User: The target is a GTP-binding protein from Pseudomonadota, and the sequence may be only one domain of it.
Target sequence: MNIEHHDLIHELPEHRERIHQLLTSNTHFSRLFDEYHQVTKEVERLEGLGMPVTDESISTMKGTRLKLKDELYAMIQHS
Starting nanobody: QVQLQESGGGSVQAGGSLKLSCAASGRSLSDLSVGWFRQAPGQDREFVATITRLGITVYADSVKGRFTISRDNAKNTGYLQMNSLKPEDTAVYYCAAGRRLFLITESEVDYWGQGTQVTVSS

This is the structural model for those sequences.
Amino acid sequence: MNIEHHDLIHELPEHRERIHQLLTSNTHFSRLFDEYHQVTKEVERLEGLGMPVTDESISTMKGTRLKLKDELYAMIQHS
Amino acid sequence: QVQLQESGGGSVQAGGSLKLSCAASGRSLSDLSVGWFRQAPGQDREFVATITRLGITVYADSVKGRFTISRDNAKNTGYLQMNSLKPEDTAVYYCAAGRRLFLITESEVDYWGQGTQVTVSS
């Protein structure tokens, strides 16, 4: 499931401890974290395999990934 | 332990519309993603559309702009609105549900419905 290159912890190494803390203490964060990785993996798979989905669908999935990352990052920074 | 029951299939003239429903029982769909696949005679089952538990939608190229997937968690039901139907849309349509966020291949689906026939005549 996880590829090191696209794990949020590897993308934000300076926030590693805060991410681990939130994963154990905040169920909403944990859910969003899992969803971020799921959508990231699916976008990579569809682009790599050329699956027959619309360009609009791929763009929506990429937009969802960015929105999830922004939400996760905001939670990481909010004390 | 989810049971899926499709309804709304039938025959329609080319250019017409149908709305499929997928009622779930046994447990809530709120934690699951929902999808639709279809299978024409002699063909593999193919992806049509999926809607995540977050409400995000993904569509196959073949149905671009013509089909709309939706869900109503309060009614524990998924929907597929099919507009501008073409003879090549003729197939058995299967409701799908699963824990994976996107249900784009058969291996990602945890629960299948029994299927409902859609026939589009010219």
Nothing here has been made or tested; the structures and the binding effects alike are computed predictions. Would Leu101Arg together with Ile104Phe disrupt predicted binding to the target?

Advisor: Yes, binding is predicted to be disrupted, so the starting design stays the working design. Both residues sit in the binder's CDR3 loop (numbers simply count along each chain). The model finds no dependable placement for the binder before or after the substitutions, so contacts can't explain the result. One swap brings in a positive charge and the other an aromatic ring, and their effects can't be separated.

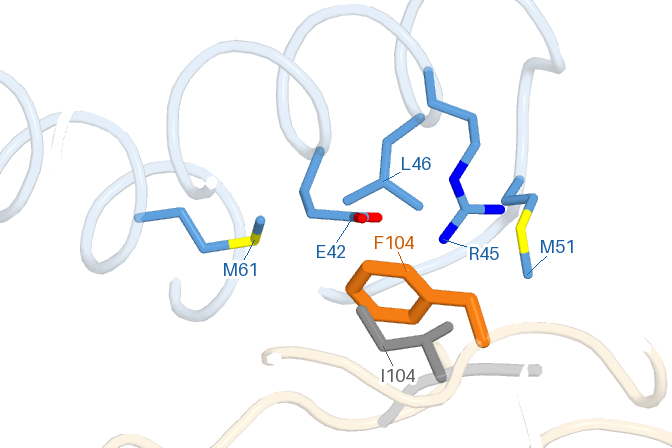
Close-up of Ile104Phe, with the old side chain in gray, the new one in orange and target residues Glu42, Arg45, Leu46, Met51 and Met61 in blue. Each close-up shows one of several predicted models, with close polar atoms joined by dashes; the text goes by what most predictions agree on, which may be fewer bonds.

User: Real talk, is Arg53Gln plus Arg99Ser bad news for predicted binding?

Advisor: Yes, binding is predicted to suffer, and the working design is unchanged. Arg53 is in CDR2 and Arg99 at the start of CDR3. Each substitution trades a positive charge for a neutral polar group. The target has many acidic residues, so lost charge may matter, but that is only an inference: neither version has a trustworthy pose.

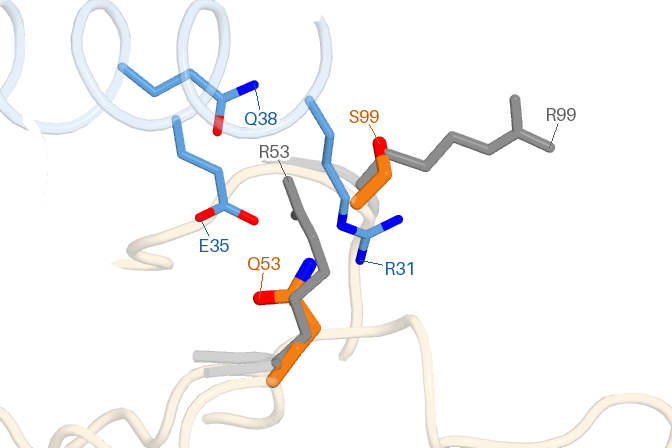
Close-up of Arg53Gln and Arg99Ser, with target residues Arg31, Glu35 and Gln38.

User: I was wondering whether you might tell me if changing Val58Asn and Glu106Pro makes this a weaker predicted binder.

Advisor: Yes, a weaker binder by prediction, and the starting design is kept. Val58, in CDR2, goes from nonpolar to polar. Glu106, in CDR3, loses its negative charge and becomes proline, which stiffens the backbone. Either could be responsible, and with no reliable pose on either side, the contacts leave the question open.

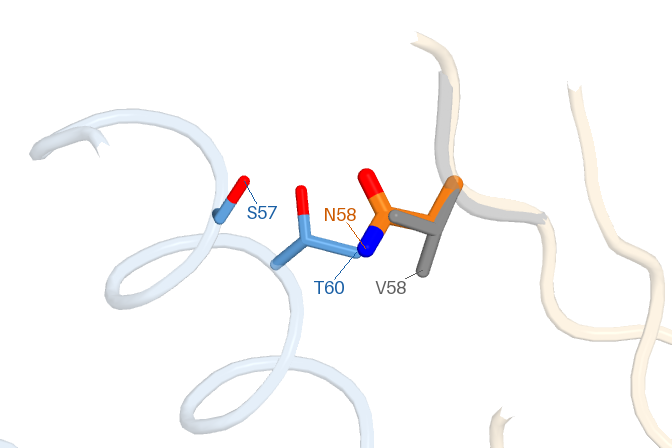
Close-up of Val58Asn, with the old binder laid onto the new pose and target residues Ser57 and Thr60.

User: Does Leu101Asn with Ile104Val leave predicted binding intact?

Advisor: No, the pair is predicted to impair binding, and the starting design remains the one to build on. In CDR3, Leu101 becomes polar while Ile104 only loses a little bulk. The larger chemical change is at 101, yet nothing here isolates it, and the interface is still too uncertain to read contacts from.

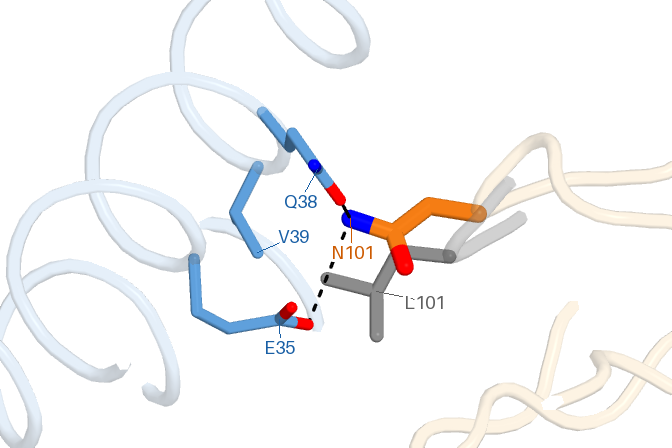
Close-up of Leu101Asn, with target residues Glu35, Gln38 and Val39.

User: Is the Ile56Leu variant worse at predicted binding than the working design?

Advisor: No, it's predicted to be better, and it becomes the new working design. Position 56 is in CDR2. Ile56 had no dependable placement, whereas Leu56 is modelled against the target's Thr60 and Thr64, on a helix. The two side chains are equally greasy and differ only in shape, so the inference is that leucine's branching suits this spot better.

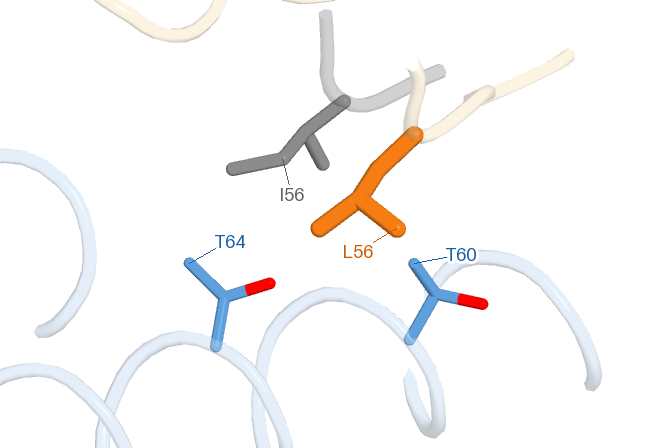
Close-up of Ile56Leu, with target residues Thr60 and Thr64.

User: With Leu56 in place, would Thr57Ile and Phe102Met disrupt predicted binding?

Advisor: Yes, disruption is predicted, and the Leu56 design stands. Thr57, in CDR2, has only slight contact with the target's Ser57 and Thr60. Phe102, in CDR3, does more, lying against Val39, Met61 and Thr64. The variant has no reliable pose to compare. Losing the aromatic ring at 102 is a plausible cause, though the change at 57 came with it.

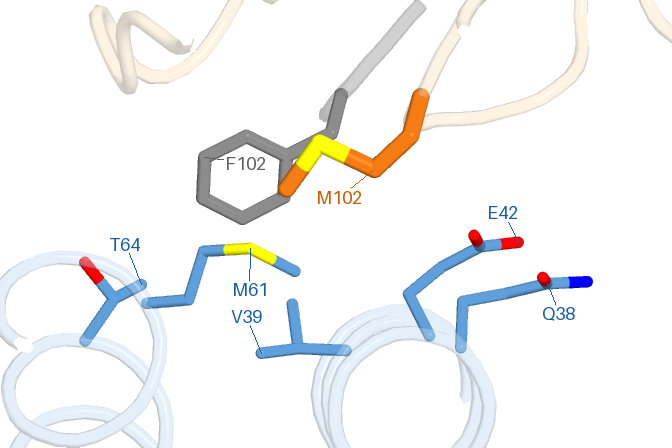
Close-up of Phe102Met, with target residues Gln38, Val39, Glu42, Met61 and Thr64.

User: Real talk, is Tyr59Leu plus Arg100Lys bad news for predicted binding?

Advisor: Yes, predicted binding suffers, so the working design holds. Tyr59, in CDR2, hydrogen-bonds through its backbone to the target's Thr54 and Ser57, while Arg100, in CDR3, rests on Gln38. The variant's placement is unreliable. Leucine removes an aromatic ring, whereas lysine keeps the positive charge, so the ring may be the bigger loss; the pairing leaves that unproven.

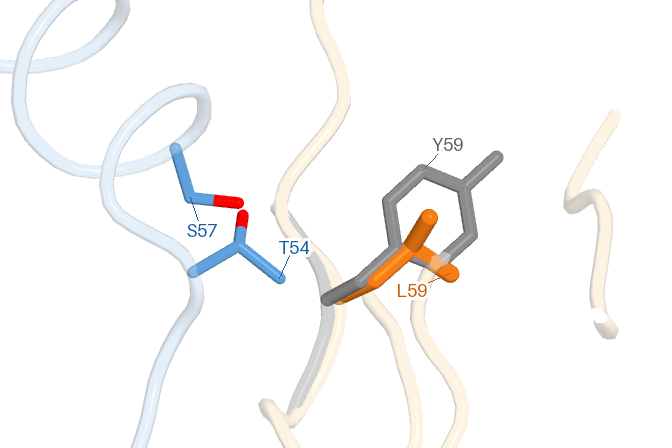
Close-up of Tyr59Leu, with the variant laid onto the earlier design's pose and target residues Thr54 and Ser57.

User: I was wondering whether you might tell me if Val58Phe with Ile104Arg makes a weaker predicted binder.

Advisor: Yes, weaker by prediction, and the Leu56 design is retained. Val58 sits among the target's Val53, Ser57 and Met61, and Ile104 also touches Met61. Phenylalanine is much bulkier than valine, and arginine brings charge to a nonpolar contact. Either could upset the fit, but the variant has no settled pose to show which does.

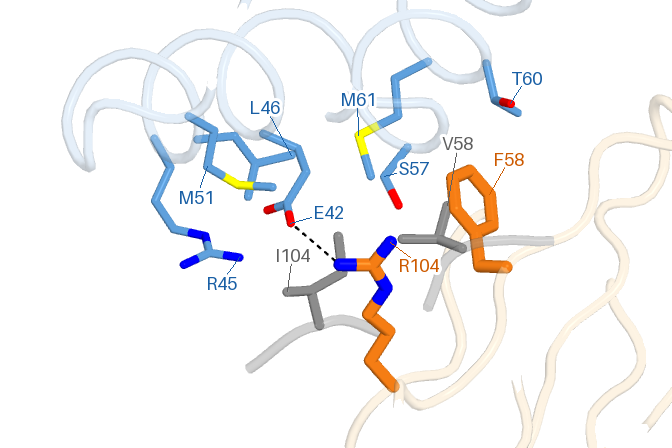
Close-up of Ile104Arg and Val58Phe, with target residues Glu42, Arg45, Leu46, Met51, Ser57, Thr60 and Met61.

User: Does Arg53Met leave predicted binding intact?

Advisor: No, it's predicted to impair binding, and the working design doesn't change. Arg53 forms a salt bridge with the target's Glu35 and lies along Arg31, despite the like charges there. Methionine can't form that salt bridge, which is the likely reason. This substitution was made alone, so the result belongs to position 53, although the variant's own contacts can't be read.

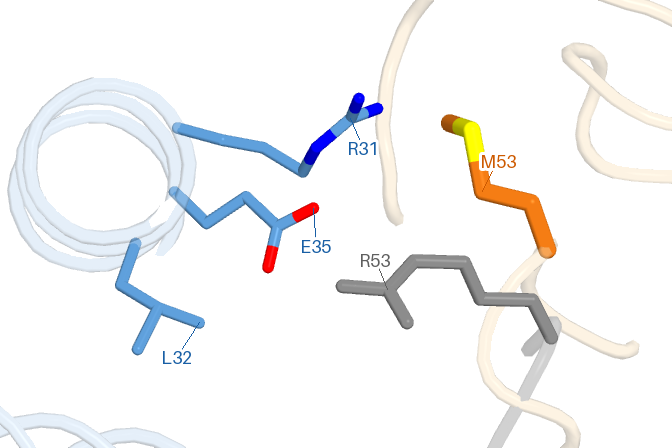
Close-up of Arg53Met, with target residues Arg31, Leu32 and Glu35.

User: Is the Leu101Ile variant worse at predicted binding than the working design?

Advisor: Yes, worse by prediction, so Leu101 stays. In CDR3 it lies against the target's Glu35. Isoleucine has the same size and greasiness but branches closer to the backbone, which suggests that shape counts here. The variant lacks a dependable pose, so its altered fit can't be seen directly.

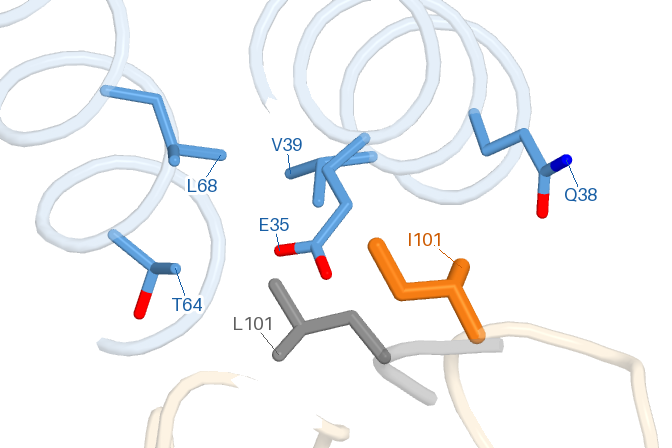
Close-up of Leu101Ile, with target residues Glu35, Gln38, Val39, Thr64 and Leu68.

User: Would Val58Ser on its own disrupt predicted binding?

Advisor: Yes, disruption is predicted, and Val58 is kept. Its side chain meets Val53, Ser57 and Met61 of the target. Serine is smaller and polar, so it probably gives up nonpolar contact with Val53 and Met61. The model doesn't place the variant reliably, but as a single substitution it does tie the loss to this position.

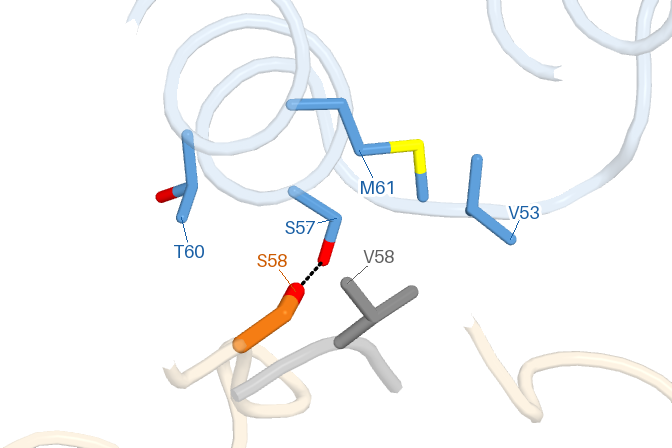
Close-up of Val58Ser, with target residues Val53, Ser57, Thr60 and Met61.

User: Real talk, is Tyr59Phe plus Thr105Arg bad news for predicted binding?

Advisor: No, good news: predicted binding rises, and Phe59 and Arg105 join Leu56 in the working design. Phe59 keeps the backbone hydrogen bonds to the target's Thr54 and Ser57. At 105, in CDR3, threonine had only faint contact with Arg45 and Met51; arginine forms a salt bridge with Glu42 and lies against Arg45, a like charge. The new salt bridge is a reasonable explanation, but the two edits aren't separated.

Elsewhere, Leu54 now meets Glu35, Leu101 meets Gln38 and Phe102 meets Glu42, while Asp31's backbone hydrogen bond to the target's Arg31 and Arg53's packing against that same residue disappear.

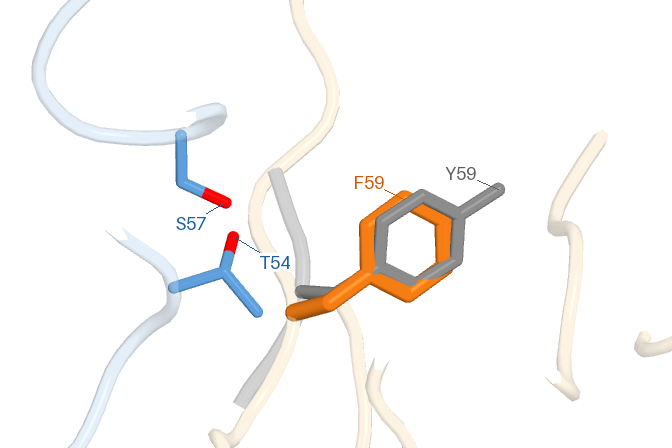
Close-up of Tyr59Phe, with target residues Thr54 and Ser57.

User: From that design, I was wondering whether you might tell me if Leu56Ser with Ile104Leu makes a weaker predicted binder.

Advisor: Not weaker; much stronger, by prediction. Ser56 and Leu104 are carried forward alongside Phe59 and Arg105. Leu56 had been lying against the target's Thr60 and Met61; Ser56 instead hydrogen-bonds to Thr64. Leu104 keeps Ile104's contact with Glu42 but gives up Leu46. A polar group facing a threonine is a sensible fit, though the credit is shared.

The binder's Asp31 and Arg53 regain their contacts with the target's Arg31, and Leu54 moves from Glu35 to Leu68. Leu101's contact with Gln38 and Phe102's with Glu42 are lost.

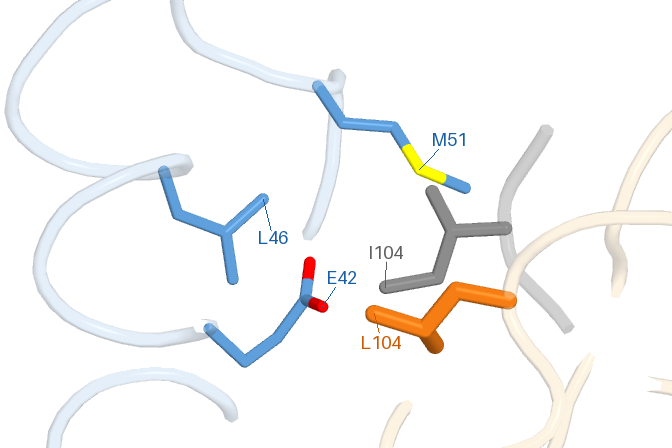
Close-up of Ile104Leu, with target residues Glu42, Leu46 and Met51.

User: Does Arg53Glu with Arg100Ser leave predicted binding intact?

Advisor: No, it's predicted to impair binding badly, and the Ser56, Leu104 design stays. Arg53 had a salt bridge with the target's Glu35. Glu53 makes one with Arg31 instead, but now sits near Glu35 with the same charge, a likely penalty. Ser100 keeps only a trace of Arg100's contact with Gln38. Leu54's contact with Leu68 and Ser56's hydrogen bond to Thr64 also vanish. The two edits' shares are unknown.

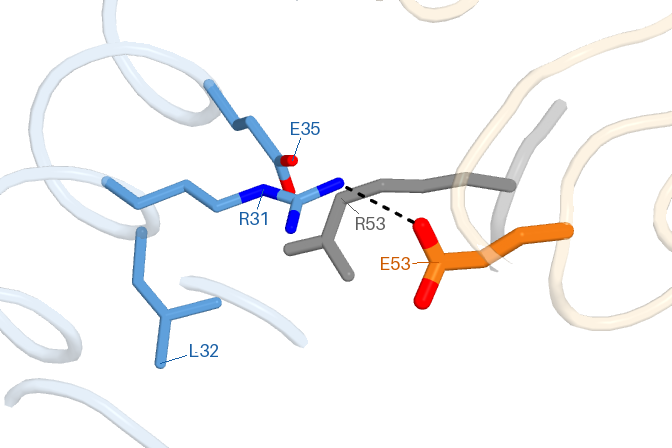
Close-up of Arg53Glu, with target residues Arg31, Leu32 and Glu35.

User: Is the Leu54Tyr, Val58Asn variant worse at predicted binding than the working design?

Advisor: Yes, worse by prediction, so the working design is kept. In CDR2, Leu54 touches only Leu68, whereas Tyr54 reaches Lys67, Leu68 and Glu71 and hydrogen-bonds to Glu71. Asn58 keeps Ser57 and gains a hydrogen bond to Thr60, but loses Val53 and Met61.

The whole pose shifts. New salt bridges link the binder's Lys64 to Glu56 and Arg100 to Asp34, and Phe102 meets Glu35, while Asp31 and Arg53 lose Arg31. Lost nonpolar contact at 58 may outweigh these gains, but the paired edits and the shift keep that tentative.

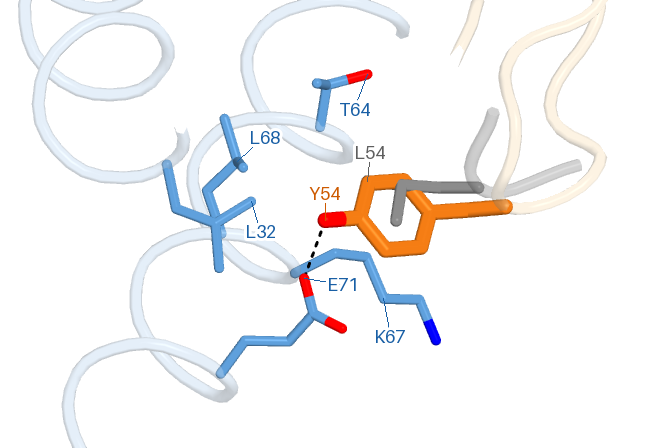
Close-up of Leu54Tyr, with the old binder laid onto the new pose and target residues Leu32, Thr64, Lys67, Leu68 and Glu71.

User: Would Val58Lys disrupt predicted binding?

Advisor: Yes, severely, according to the prediction, and Val58 remains. Valine rests against the target's Val53, Ser57 and Met61. Lysine puts a long, charged chain where a compact nonpolar one sat, and that mismatch is the probable cause. The variant has no dependable placement, but this lone substitution is clearly what costs the design.

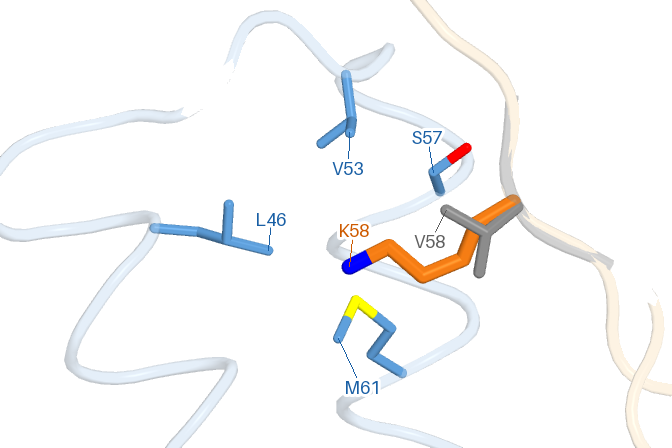
Close-up of Val58Lys, with the variant laid onto the earlier design's pose and target residues Leu46, Val53, Ser57 and Met61.

User: Real talk, is Arg53Lys plus Ser56Ile bad news for predicted binding?

Advisor: Yes, predicted binding suffers heavily, and the working design stands. Lys53 keeps the positive charge but only grazes Glu35, without arginine's salt bridge. Ile56 lies against Thr64 but can't make serine's side-chain hydrogen bond. Leu104 gains Leu46, while Asp31 loses its bond to Arg31, Leu54 loses Leu68 and Arg100 loses Gln38. Both edits weaken a polar interaction, so the blame can't be divided.

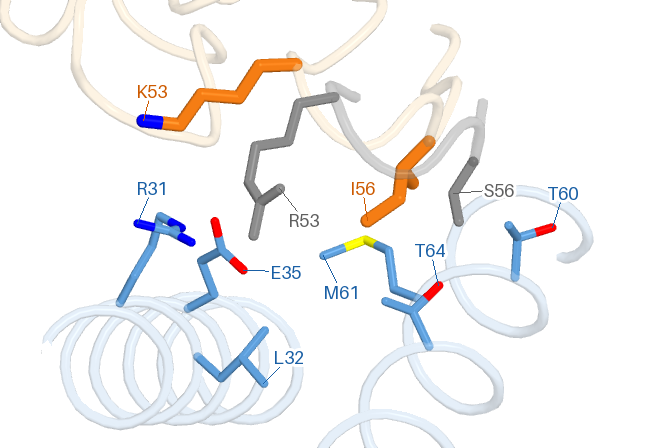
Close-up of Arg53Lys and Ser56Ile, with target residues Arg31, Leu32, Glu35, Thr60, Met61 and Thr64.

User: I was wondering whether you might tell me if Ser56Met alone makes a weaker predicted binder.

Advisor: Yes, a far weaker one by prediction, so Ser56 is retained. Met56 touches Thr60, Met61 and Thr64, more of the target than serine does, but loses the hydrogen bond to Thr64. Polarity therefore seems to count for more than added contact here.

Around it, Leu54 swaps Leu68 for Glu35, Leu101 gains Gln38 and Phe102 gains Glu42, while Asp31 and Arg53 lose contacts with Arg31.

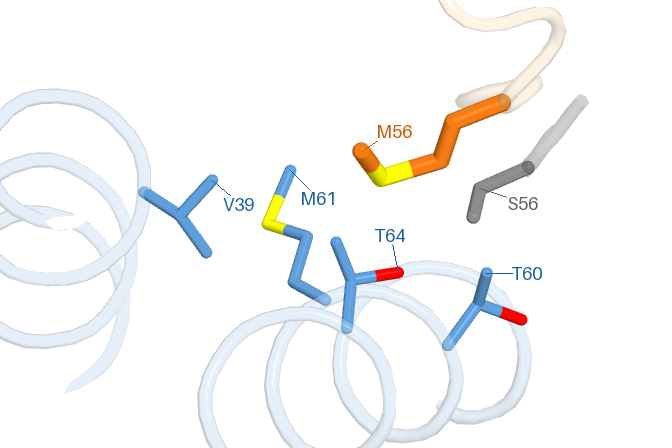
Close-up of Ser56Met, with target residues Val39, Thr60, Met61 and Thr64.

User: Does Arg100Lys with Leu101Lys leave predicted binding intact?

Advisor: No, it's predicted to impair binding severely, and the working design is unchanged. Lys100 still rests on Gln38. Lys101 keeps Leu101's contact with Glu35 and backbone hydrogen bond to Gln38, and adds a salt bridge with Glu35 plus contact with Val39 and Thr64. Leu104 also gains Leu46 and Met61.

Against that, Asp31 loses its bond to Arg31, Leu54 loses Leu68 and Ser56 loses its hydrogen bond to Thr64. These local gains and distant losses don't clearly explain so large a drop.

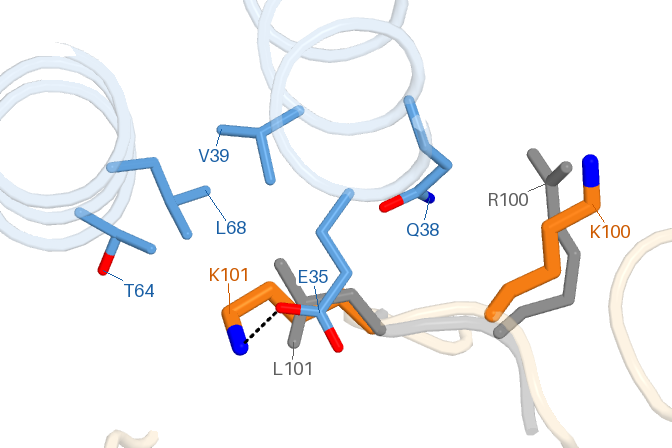
Close-up of Leu101Lys and Arg100Lys, with target residues Glu35, Gln38, Val39, Thr64 and Leu68.

User: Which design is the overall best, and how does it compare with the start?

Advisor: It's the design that gained Ser56 and Leu104, predicted to bind far better than the start. Its four net substitutions are Ile56Ser, Tyr59Phe, Ile104Leu and Thr105Arg, and the model now places it with confidence.
Best design: QVQLQESGGGSVQAGGSLKLSCAASGRSLSDLSVGWFRQAPGQDREFVATITRLGSTVFADSVKGRFTISRDNAKNTGYLQMNSLKPEDTAVYYCAAGRRLFLLRESEVDYWGQGTQVTVSS

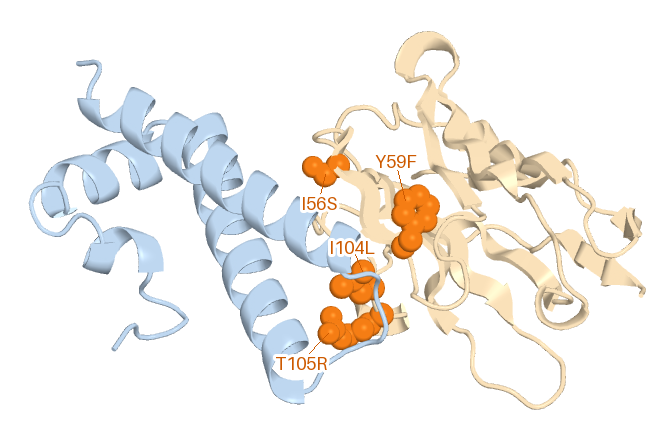
The whole final complex, with the target in pale blue, the binder in pale orange and the side chains that differ from the start as orange spheres.

User: So what does this target want from a binder?

Advisor: The predictions favor a CDR2 that mixes charge, polarity and compact grease. Position 53 wants arginine, paired with Glu35: methionine alone is worse, and glutamine, glutamate and lysine all lose in pairs. Position 56 favors a small polar serine facing Thr64; methionine alone is far worse, even with more contact. Position 58 wants valine against Val53 and Met61, since serine and lysine each fail alone. Phenylalanine works at 59, where backbone hydrogen bonds hold Thr54 and Ser57, though it arrived with Arg105.

In CDR3, leucine is favored at 101, where even isoleucine is worse. Arginine at 105 fits beside Glu42, and leucine at 104 is in the best design, but neither was tested alone. Phe102 and Arg100 look worth keeping, on evidence only from paired edits.

What to avoid, by these predictions, is polar or charged residues at 58, greasy ones at 56 in the best design, and loss of arginine at 53. A new salt bridge or a wider contact is no guarantee either: Lys101 and Met56 gained those, and both variants fell far behind.